# Reading a minibinder interface on Bartonella FlgN

A lone tyrosine stands near one end of the binding site on FlgN from Bartonella. From there, a helical surface lined with leucines, asparagines and lysines runs toward a patch of glutamates. Our binder has 65 residues and lays its first helix along this surface, supported by its second. All structures and outcomes here are computed, so they are plausible predictions that no experiment has checked.

Target sequence: MSLAEQSGEQNMASAPVVKAHINDPAARDVALARFAAVVNALEEVVDYETSALEQHQNPDYNDINARKARGLRDLNQSMTEVARYFDDSVENKVETLLNGLKKKLERNSELLKIHLEAVTELSQMMQNAAREQETDGTYDPFTVNSGQQK

Starting binder: MEEEIQVLYKTALVILFYIQYFEQSRDKGDDIDPKMTKKMMKIYEIFAGNMKKSALKSLREKELN

Structure prediction before any mutation:
């Protein structure tokens, strides 16, 4: 909560062009700070995911998905709010924040593409092995690979 | 697993497209196209729905086993 919200009764009865009639740099700065916080939170999720993928860890993918989805929703909401104050200066700050997130997502998406391709290939190999086992009826790759037989 | 990784990848692409839309609109000096913004949010809602559905399916399989 900020003191700028206490002046909300000035906005109750009207739908003014905010940029033209309200000189409210405090409200602008609050909107920018909220947008930056949302971008930073999303960058943290992306960095966590990217680090886990690079270190071959198995994070909770459903949790990461939920956090990314919430981040995108919050990004759109905060963008809508900050857009009320758009001018060249505000747009430059928004672009700088989004560019930082963009660089992290570009790396993140490249790693995800590589992992998706690997998982898809492994799935095909497992499917082929299961088909061969069904066709022959006696072959069990786990038995051959167990070392108990050797 | 593969489905979960695919959703992660698609979500990253949606966020990248959202950023690109902002950059392109700004470069051209155009106002934001309300239909494009709504399209991006609709794609997001589909992905959010799919992630929720996938998580519920995984929970059901664990409970049955």
């Amino acid at each position: 909560m900020s003191l700028a919200e206490q002046s909300g009764e000035q906005n109750m009865a009207s739908a003014p062009v905010v940029k033209a009639h309200i000189n409210d740099p405090a409200a602008r700065d609050v909107a920018l700070a909220r947008f930056a916080a949302v971008v930073n939170a999303l960058e943290e999720v992306v960095d966590y995911e990217t680090s886990a993928l690079e270190q071959h860890q198995n994070p909770d993918y459903n949790d990461i998905n939920a956090r990314k989805a919430r981040g995108l929703r919050d990004l759109n909401q905060s963008m809508t709010e900050v857009a009320r104050y758009f001018d060249d200066s505000v747009e430059n700050k928004v672009e700088t924040l989004l560019n930082g997130l963009k660089k992290k997502l570009e790396r993140n998406s490249e790693l995800l593409k590589i992992h998706l391709e690997a998982v898809t290939e492994l799935s095909q190999m497992m499917q082929n092995a299961a088909r061969e086992q069904e066709t022959d009826g006696t072959y069990d790759p786990f038995t051959v690979n167990s070392g108990q037989q050797k | 697993m593969e489905e979960e990784i695919q959703v992660l990848y698609k979500t990253a692409l949606v966020i990248l497209f959202y950023i690109q839309y902002f950059e392109q609109s700004r470069d051209k000096g155009d106002d934001i196209d309300p239909k494009m913004t709504k399209k991006m949010m609709k794609i997001y809602e589909i992905f959010a729905g799919n992630m929720k559905k996938s998580a519920l399916k995984s929970l059901r399989e664990k409970e049955l086993n």

Each candidate is built on the running best and compared with it. Mutations always refer to the binder.

## A12S+E23N

Binder Ala12 only grazes the target's Lys68, Leu105, Asn108 and Ser109, while Glu23 forms a salt bridge with target Lys102.

The pair is predicted to be harmless but no improvement, so the starting design stays. Ser12 hydrogen-bonds to Lys68 and Asn108, and Asn23 trades the salt bridge for a hydrogen bond to target Asn99. The gains and losses may simply cancel.

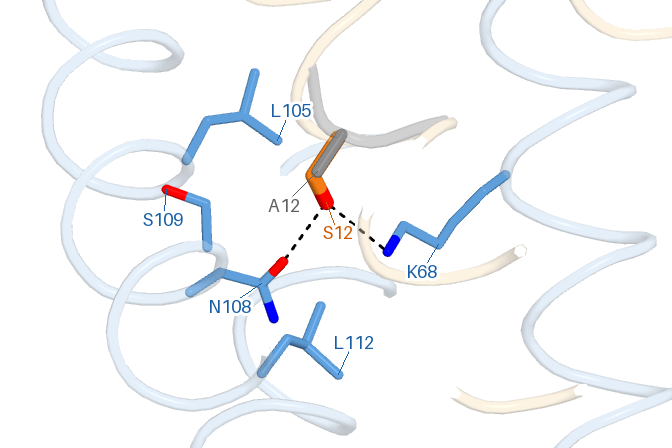
A12S beside Lys68, Leu105 and Asn108, with the old side chain in gray, the new one in orange and target residues in blue. Here and below, any dashes link polar atoms that lie close in one sampled model; the text follows the consensus of the predictions, so the two can differ.

## L16F+M41L

Leu16 rests against the target's Lys102 and Leu105, and Met41, on the second helix, against target Asn76.

This candidate scores far below the running best and is dropped. It has no reliable pose from which to read contacts. A phenyl ring may be too bulky at 16, though the branched leucine at 41 could also be responsible.

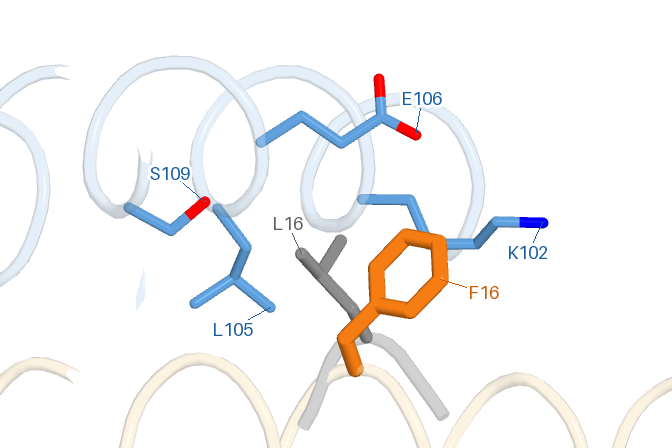
L16F with target Lys102, Leu105, Glu106 and Ser109.

## Y9Q+R26E

Tyr9 lies across target Ser109, Leu112 and Lys113. Arg26 forms salt bridges with the target's Glu91 and Glu95 and hydrogen-bonds to Asn92.

Computed binding goes down sharply, and neither mutation is kept. The model cannot place the binder with confidence. Glutamate at 26 would face like charges, and glutamine at 9 gives up a broad aromatic surface, so either could hurt.

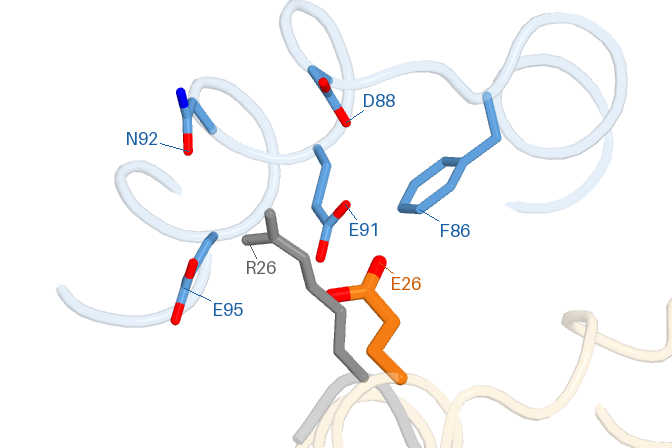
R26E near target Glu91, Asn92 and Glu95.

## Y9H+R26Q

The same positions change again: Tyr9, against target Leu112 and its neighbors, and Arg26, paired with the target's glutamates.

The candidate is inferior by the score and is set aside, again without a trustworthy pose. Glutamine brings no repulsion, so losing the positive charge may be costly in itself, although the smaller ring at 9 could equally explain the drop.

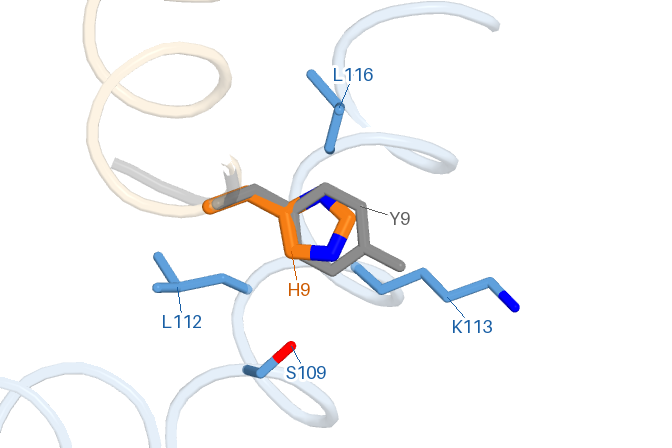
Y9H with target Ser109, Leu112, Lys113 and Leu116.

## L16F+Y44W

Leu16 contacts target Lys102 and Leu105. Tyr44 sits against the target's Ala69, Leu72 and Arg73 and hydrogen-bonds to the Ala69 backbone.

The combination is predicted to be very harmful, and the starting design remains. No dependable pose emerges. Phe16 has now fared badly with different partners, which casts suspicion on it without clearing the larger Trp44.

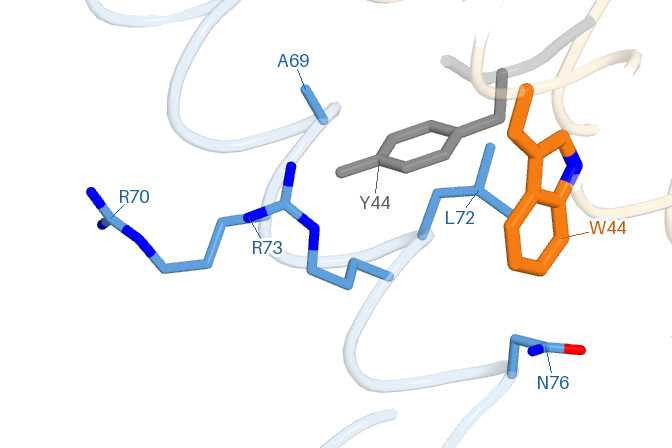
Y44W, laid onto the earlier design's pose, with target Ala69, Leu72 and Arg73.

## V7F+A12T

Val7 touches target Asn65, and Ala12 makes only glancing contact around the target's Lys68 and Leu105.

Computed binding goes up, and this becomes the running best. Phe7 stays against Asn65. Thr12 hydrogen-bonds to Lys68 and Asn108, as serine did, but also packs against Leu105 and Ser109. Its extra methyl plausibly fills space that serine left open, though the larger ring at 7 may share the credit. The gain comes despite binder Tyr44 losing its hydrogen bond to Ala69.

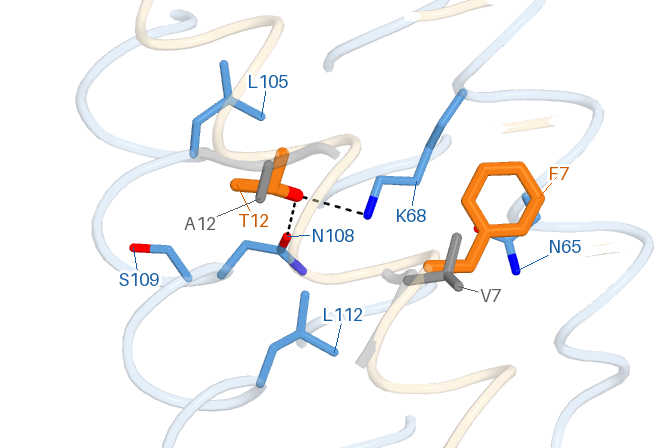
V7F+A12T with target Asn65, Lys68, Leu105, Asn108 and Ser109.

## V14F+L16I

Val14 now touches target Leu72, while Leu16 still leans on the target's Lys102 and Leu105.

The candidate scores far above the running best and replaces it, carrying V7F+A12T along. Phe14 keeps the Leu72 contact, presumably covering more of that hydrophobic side chain. Ile16 holds on to Leu105 and meets target Glu106 in place of Lys102, suggesting that a compact aliphatic residue suits this spot. Binder Thr11 also gains a hydrogen bond to target Asn65. The contributions of the mutations cannot be separated.

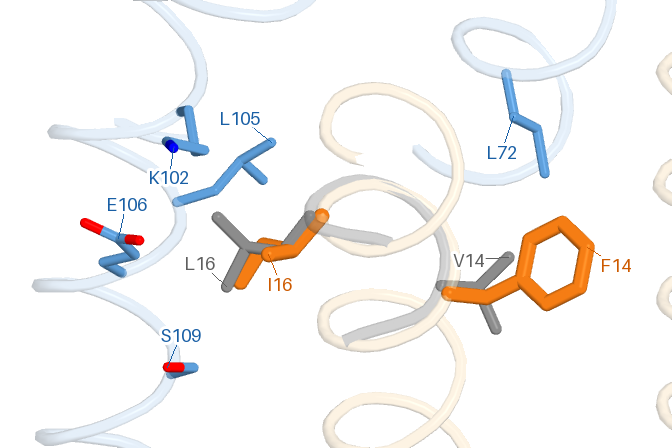
V14F+L16I with target Leu72, Lys102, Leu105 and Glu106.

## E2R+D33T

Glu2 hydrogen-bonds to target Thr120 at the edge of the site. Asp33, in the binder's loop, has no lasting contact with the target.

The pair is predicted to be harmful and is not retained. Arg2 preserves the hydrogen bond and adds contact with target Val119, while Thr33 stays clear of the target. Elsewhere, binder Ile5 leaves target His115 and binder Glu23 approaches the like-charged Glu95. The mutated residues' own contacts do not explain the decline.

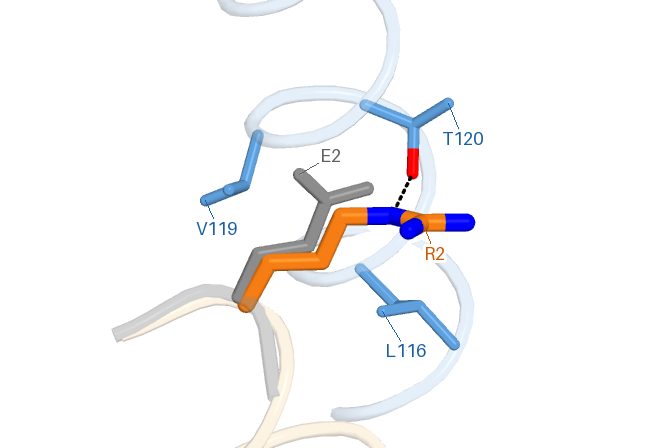
E2R beside target Leu116, Val119 and Thr120.

## I5T+L8R

Ile5 nestles against the target's Tyr61, His115 and Leu116. Leu8 is surrounded by target Tyr61, Ile64, Asn65, Lys68 and Leu112.

By the score this candidate is far inferior, and it is discarded. Arg8 finds a salt bridge with target Glu49 but loses its packing against Ile64 and Lys68, and Thr5 no longer reaches Tyr61. Binder Glu4 also loses its hydrogen bond to target Asn62. The ion pair probably cannot repay the loss of closely fitted hydrophobic side chains.

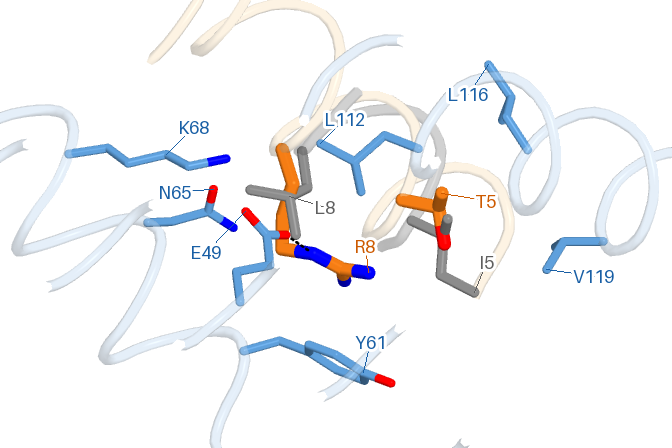
I5T+L8R with target Glu49, Tyr61, Asn65, Lys68, Leu112 and Leu116.

## I5W+R26H

Here Ile5, against target Tyr61, His115 and Leu116, changes together with Arg26, the partner of target Glu91 and Glu95.

Computed binding falls a long way, so the running best holds. Trp5 adds contacts with the target's Leu53, Leu112 and Val119, but binder Glu4 again parts from Asn62. His26 hydrogen-bonds to the glutamates without forming salt bridges. The indole may nudge the helix out of position, or the missing charge may dominate. Either way, touching more of the target does not ensure a better prediction.

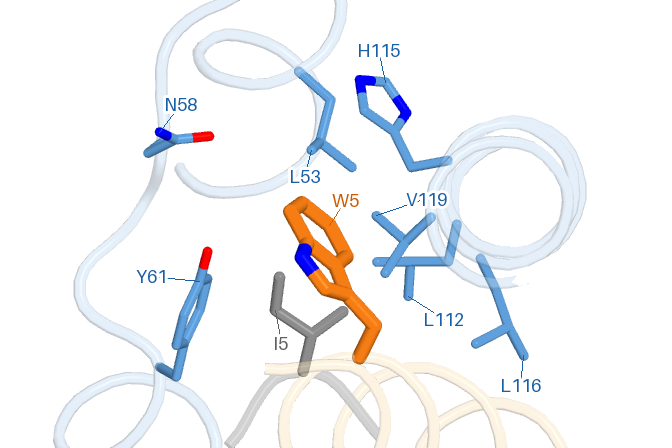
I5W among target Leu53, Tyr61, Leu112, His115, Leu116 and Val119.

## E2R+T37L

Glu2 is hydrogen-bonded to target Thr120, and Thr37 just brushes target Asn76.

This candidate scores about level with the running best, which stays. Arg2 lies against Val119 and Thr120 without the hydrogen bond, and Leu37 only skims Asn76 and Met79 of the target. Both positions look peripheral. The earlier decline with E2R may therefore owe something to D33T, although neither is tested alone.

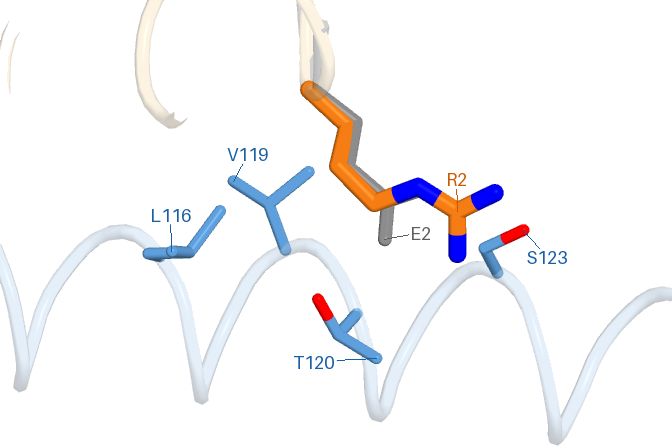
E2R with target Val119, Thr120 and Ser123.

## Y9L+E23L

Tyr9 covers target Ser109, Leu112 and Lys113, and Glu23 pairs with target Lys102.

The candidate scores below the running best and is left behind. Leu9 keeps the same neighbors, though with a smaller side chain. Leu23 gives up the salt bridge and sits against the target's polar Glu95 and Asn99. Since asparagine was tolerated at 23 alongside A12S, polarity may matter there more than charge. Losing the ring at 9 may also count.

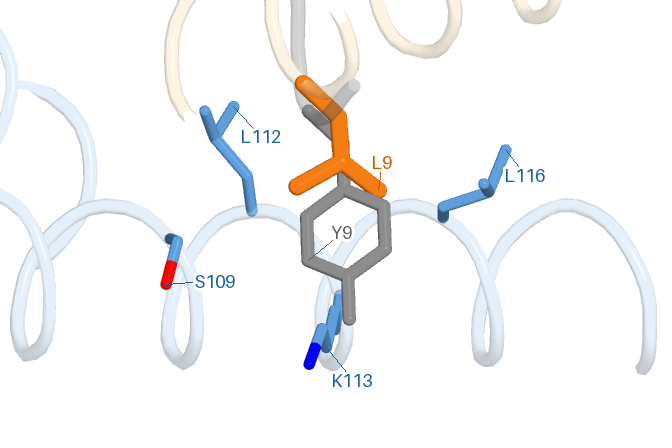
Y9L with target Ser109, Leu112 and Lys113.

## L8W+L13Q

Leu8 fills the space between the target's Tyr61, Ile64, Asn65, Lys68 and Leu112. Leu13 scarcely reaches target Ser109.

These mutations are predicted to be strongly harmful and go no further. Trp8 hydrogen-bonds to Asn65 and the Tyr61 backbone, and Gln13 to Ser109. Yet position 8 loses Ile64, binder Ile5 loses Tyr61, and binder Glu4 loses Asn62. As with arginine, a side chain larger than leucine seems to unsettle this end of the helix.

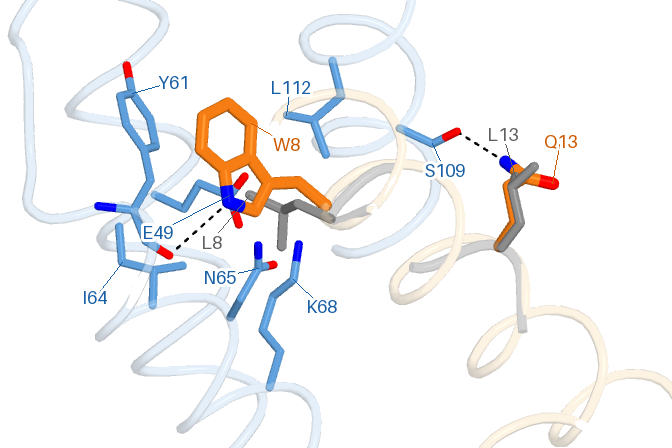
L8W+L13Q with target Tyr61, Ile64, Asn65, Lys68, Ser109 and Leu112.

## Y18F+Q20D

Tyr18 lies against target Leu72, Leu75 and Asn76 and hydrogen-bonds to Asn76. Gln20 makes only slight contact with target Lys102.

Computed binding goes down, leaving the running best in place. Phe18 keeps the packing and adds target Met79, but has no hydroxyl to offer Asn76. Asp20 gains a salt bridge with Lys102. The lost hydrogen bond is a reasonable suspect, as is aspartate's poor fit within a helix.

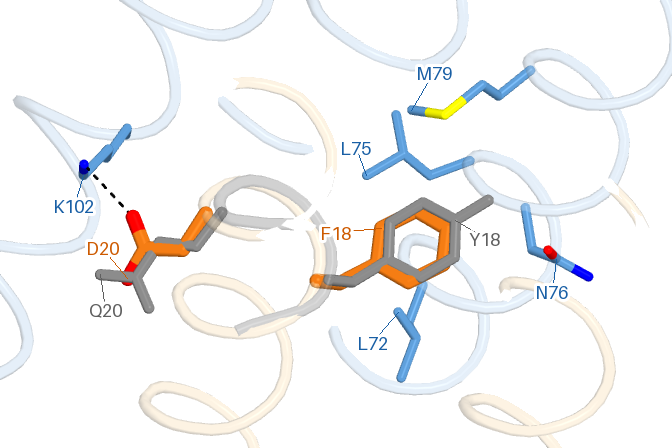
Y18F+Q20D with target Leu72, Leu75, Asn76, Met79 and Lys102.

## I19R+E23I

Ile19 fits against the target's Leu98, Leu101 and Lys102, the lysine that also pairs with binder Glu23.

The candidate proves far inferior by the score and is not adopted. Its pose is too uncertain to interpret. Arginine would put a charge among leucines and beside a lysine, while isoleucine at 23 removes that lysine's acidic partner. Both seem unfavorable.

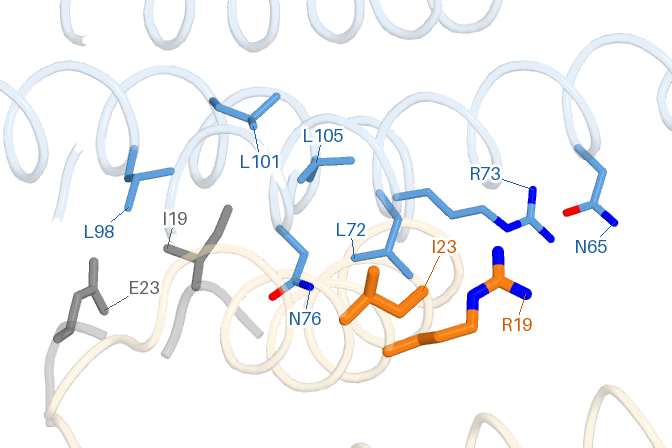
I19R+E23I, laid onto the earlier design's pose, with target residues including Leu72, Leu98, Leu101 and Leu105.

## F7Y+Y18H

Phe7 rests on target Asn65. Tyr18 combines packing against target Leu72 and Leu75 with its hydrogen bond to Asn76.

This pair scores far below the running best and is not carried forward. Tyr7 still meets Asn65. His18 keeps the hydrogen bond and the Leu72 contact but loses its packing against Leu75 and Asn76. Together with the phenylalanine variant, this suggests that position 18 needs both a large ring and a polar tip. However, binder Glu4 also leaves Asn62, so Tyr7 may contribute.

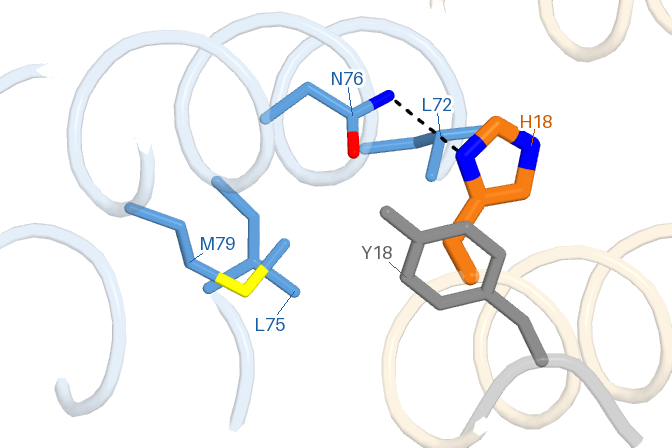
Y18H with target Leu72, Leu75, Asn76 and Met79.

## The final design: V7F+A12T+V14F+L16I

The best design overall combines V7F+A12T with V14F+L16I. It scores far above the start, and its interface is predicted with confidence.

Final binder: MEEEIQFLYKTTLFIIFYIQYFEQSRDKGDDIDPKMTKKMMKIYEIFAGNMKKSALKSLREKELN

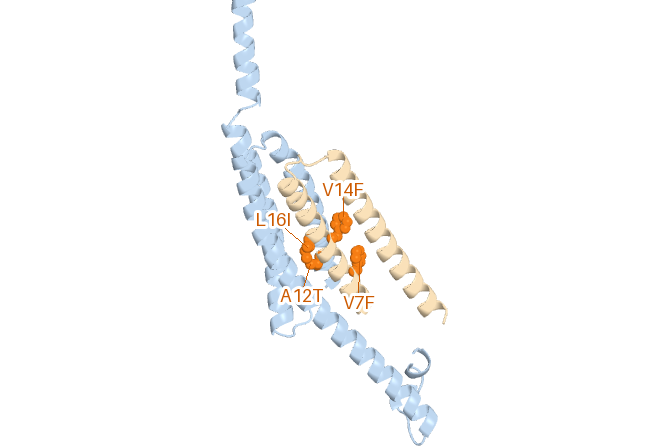
The whole final complex, with the target in pale blue, the binder in pale orange and the side chains that differ from the start as orange spheres.

## What FlgN wants from a binder

The predictions favor a hydrophobic stripe of well-fitted side chains along the binder's first helix. Ile5 and Leu8 meet the target around Tyr61 and Leu112, Ile15 and Ile16 meet Leu105, and Ile19 meets Leu98 and Leu101. Phe22, never varied here, sits against target Met79, Phe86 and Val94. Aromatic rings suit the flanks, with binder Phe7 at target Asn65, Tyr9 at Leu112 and Phe14 at Leu72.

They also favor polar groups that fit their surroundings: binder Thr12 by target Lys68, Tyr18 reaching Asn76, a polar or acidic residue at 23 near Lys102, and Arg26 facing Glu91 and Glu95. Because mutations came in pairs, each of these preferences is an inference.

The predictions argue against large rings at binder positions 5, 8 and 16, charges at 8 and 19, and replacing Tyr9, Tyr18 or Arg26. On this surface, a new hydrogen bond or salt bridge rarely seems to make up for disturbed packing.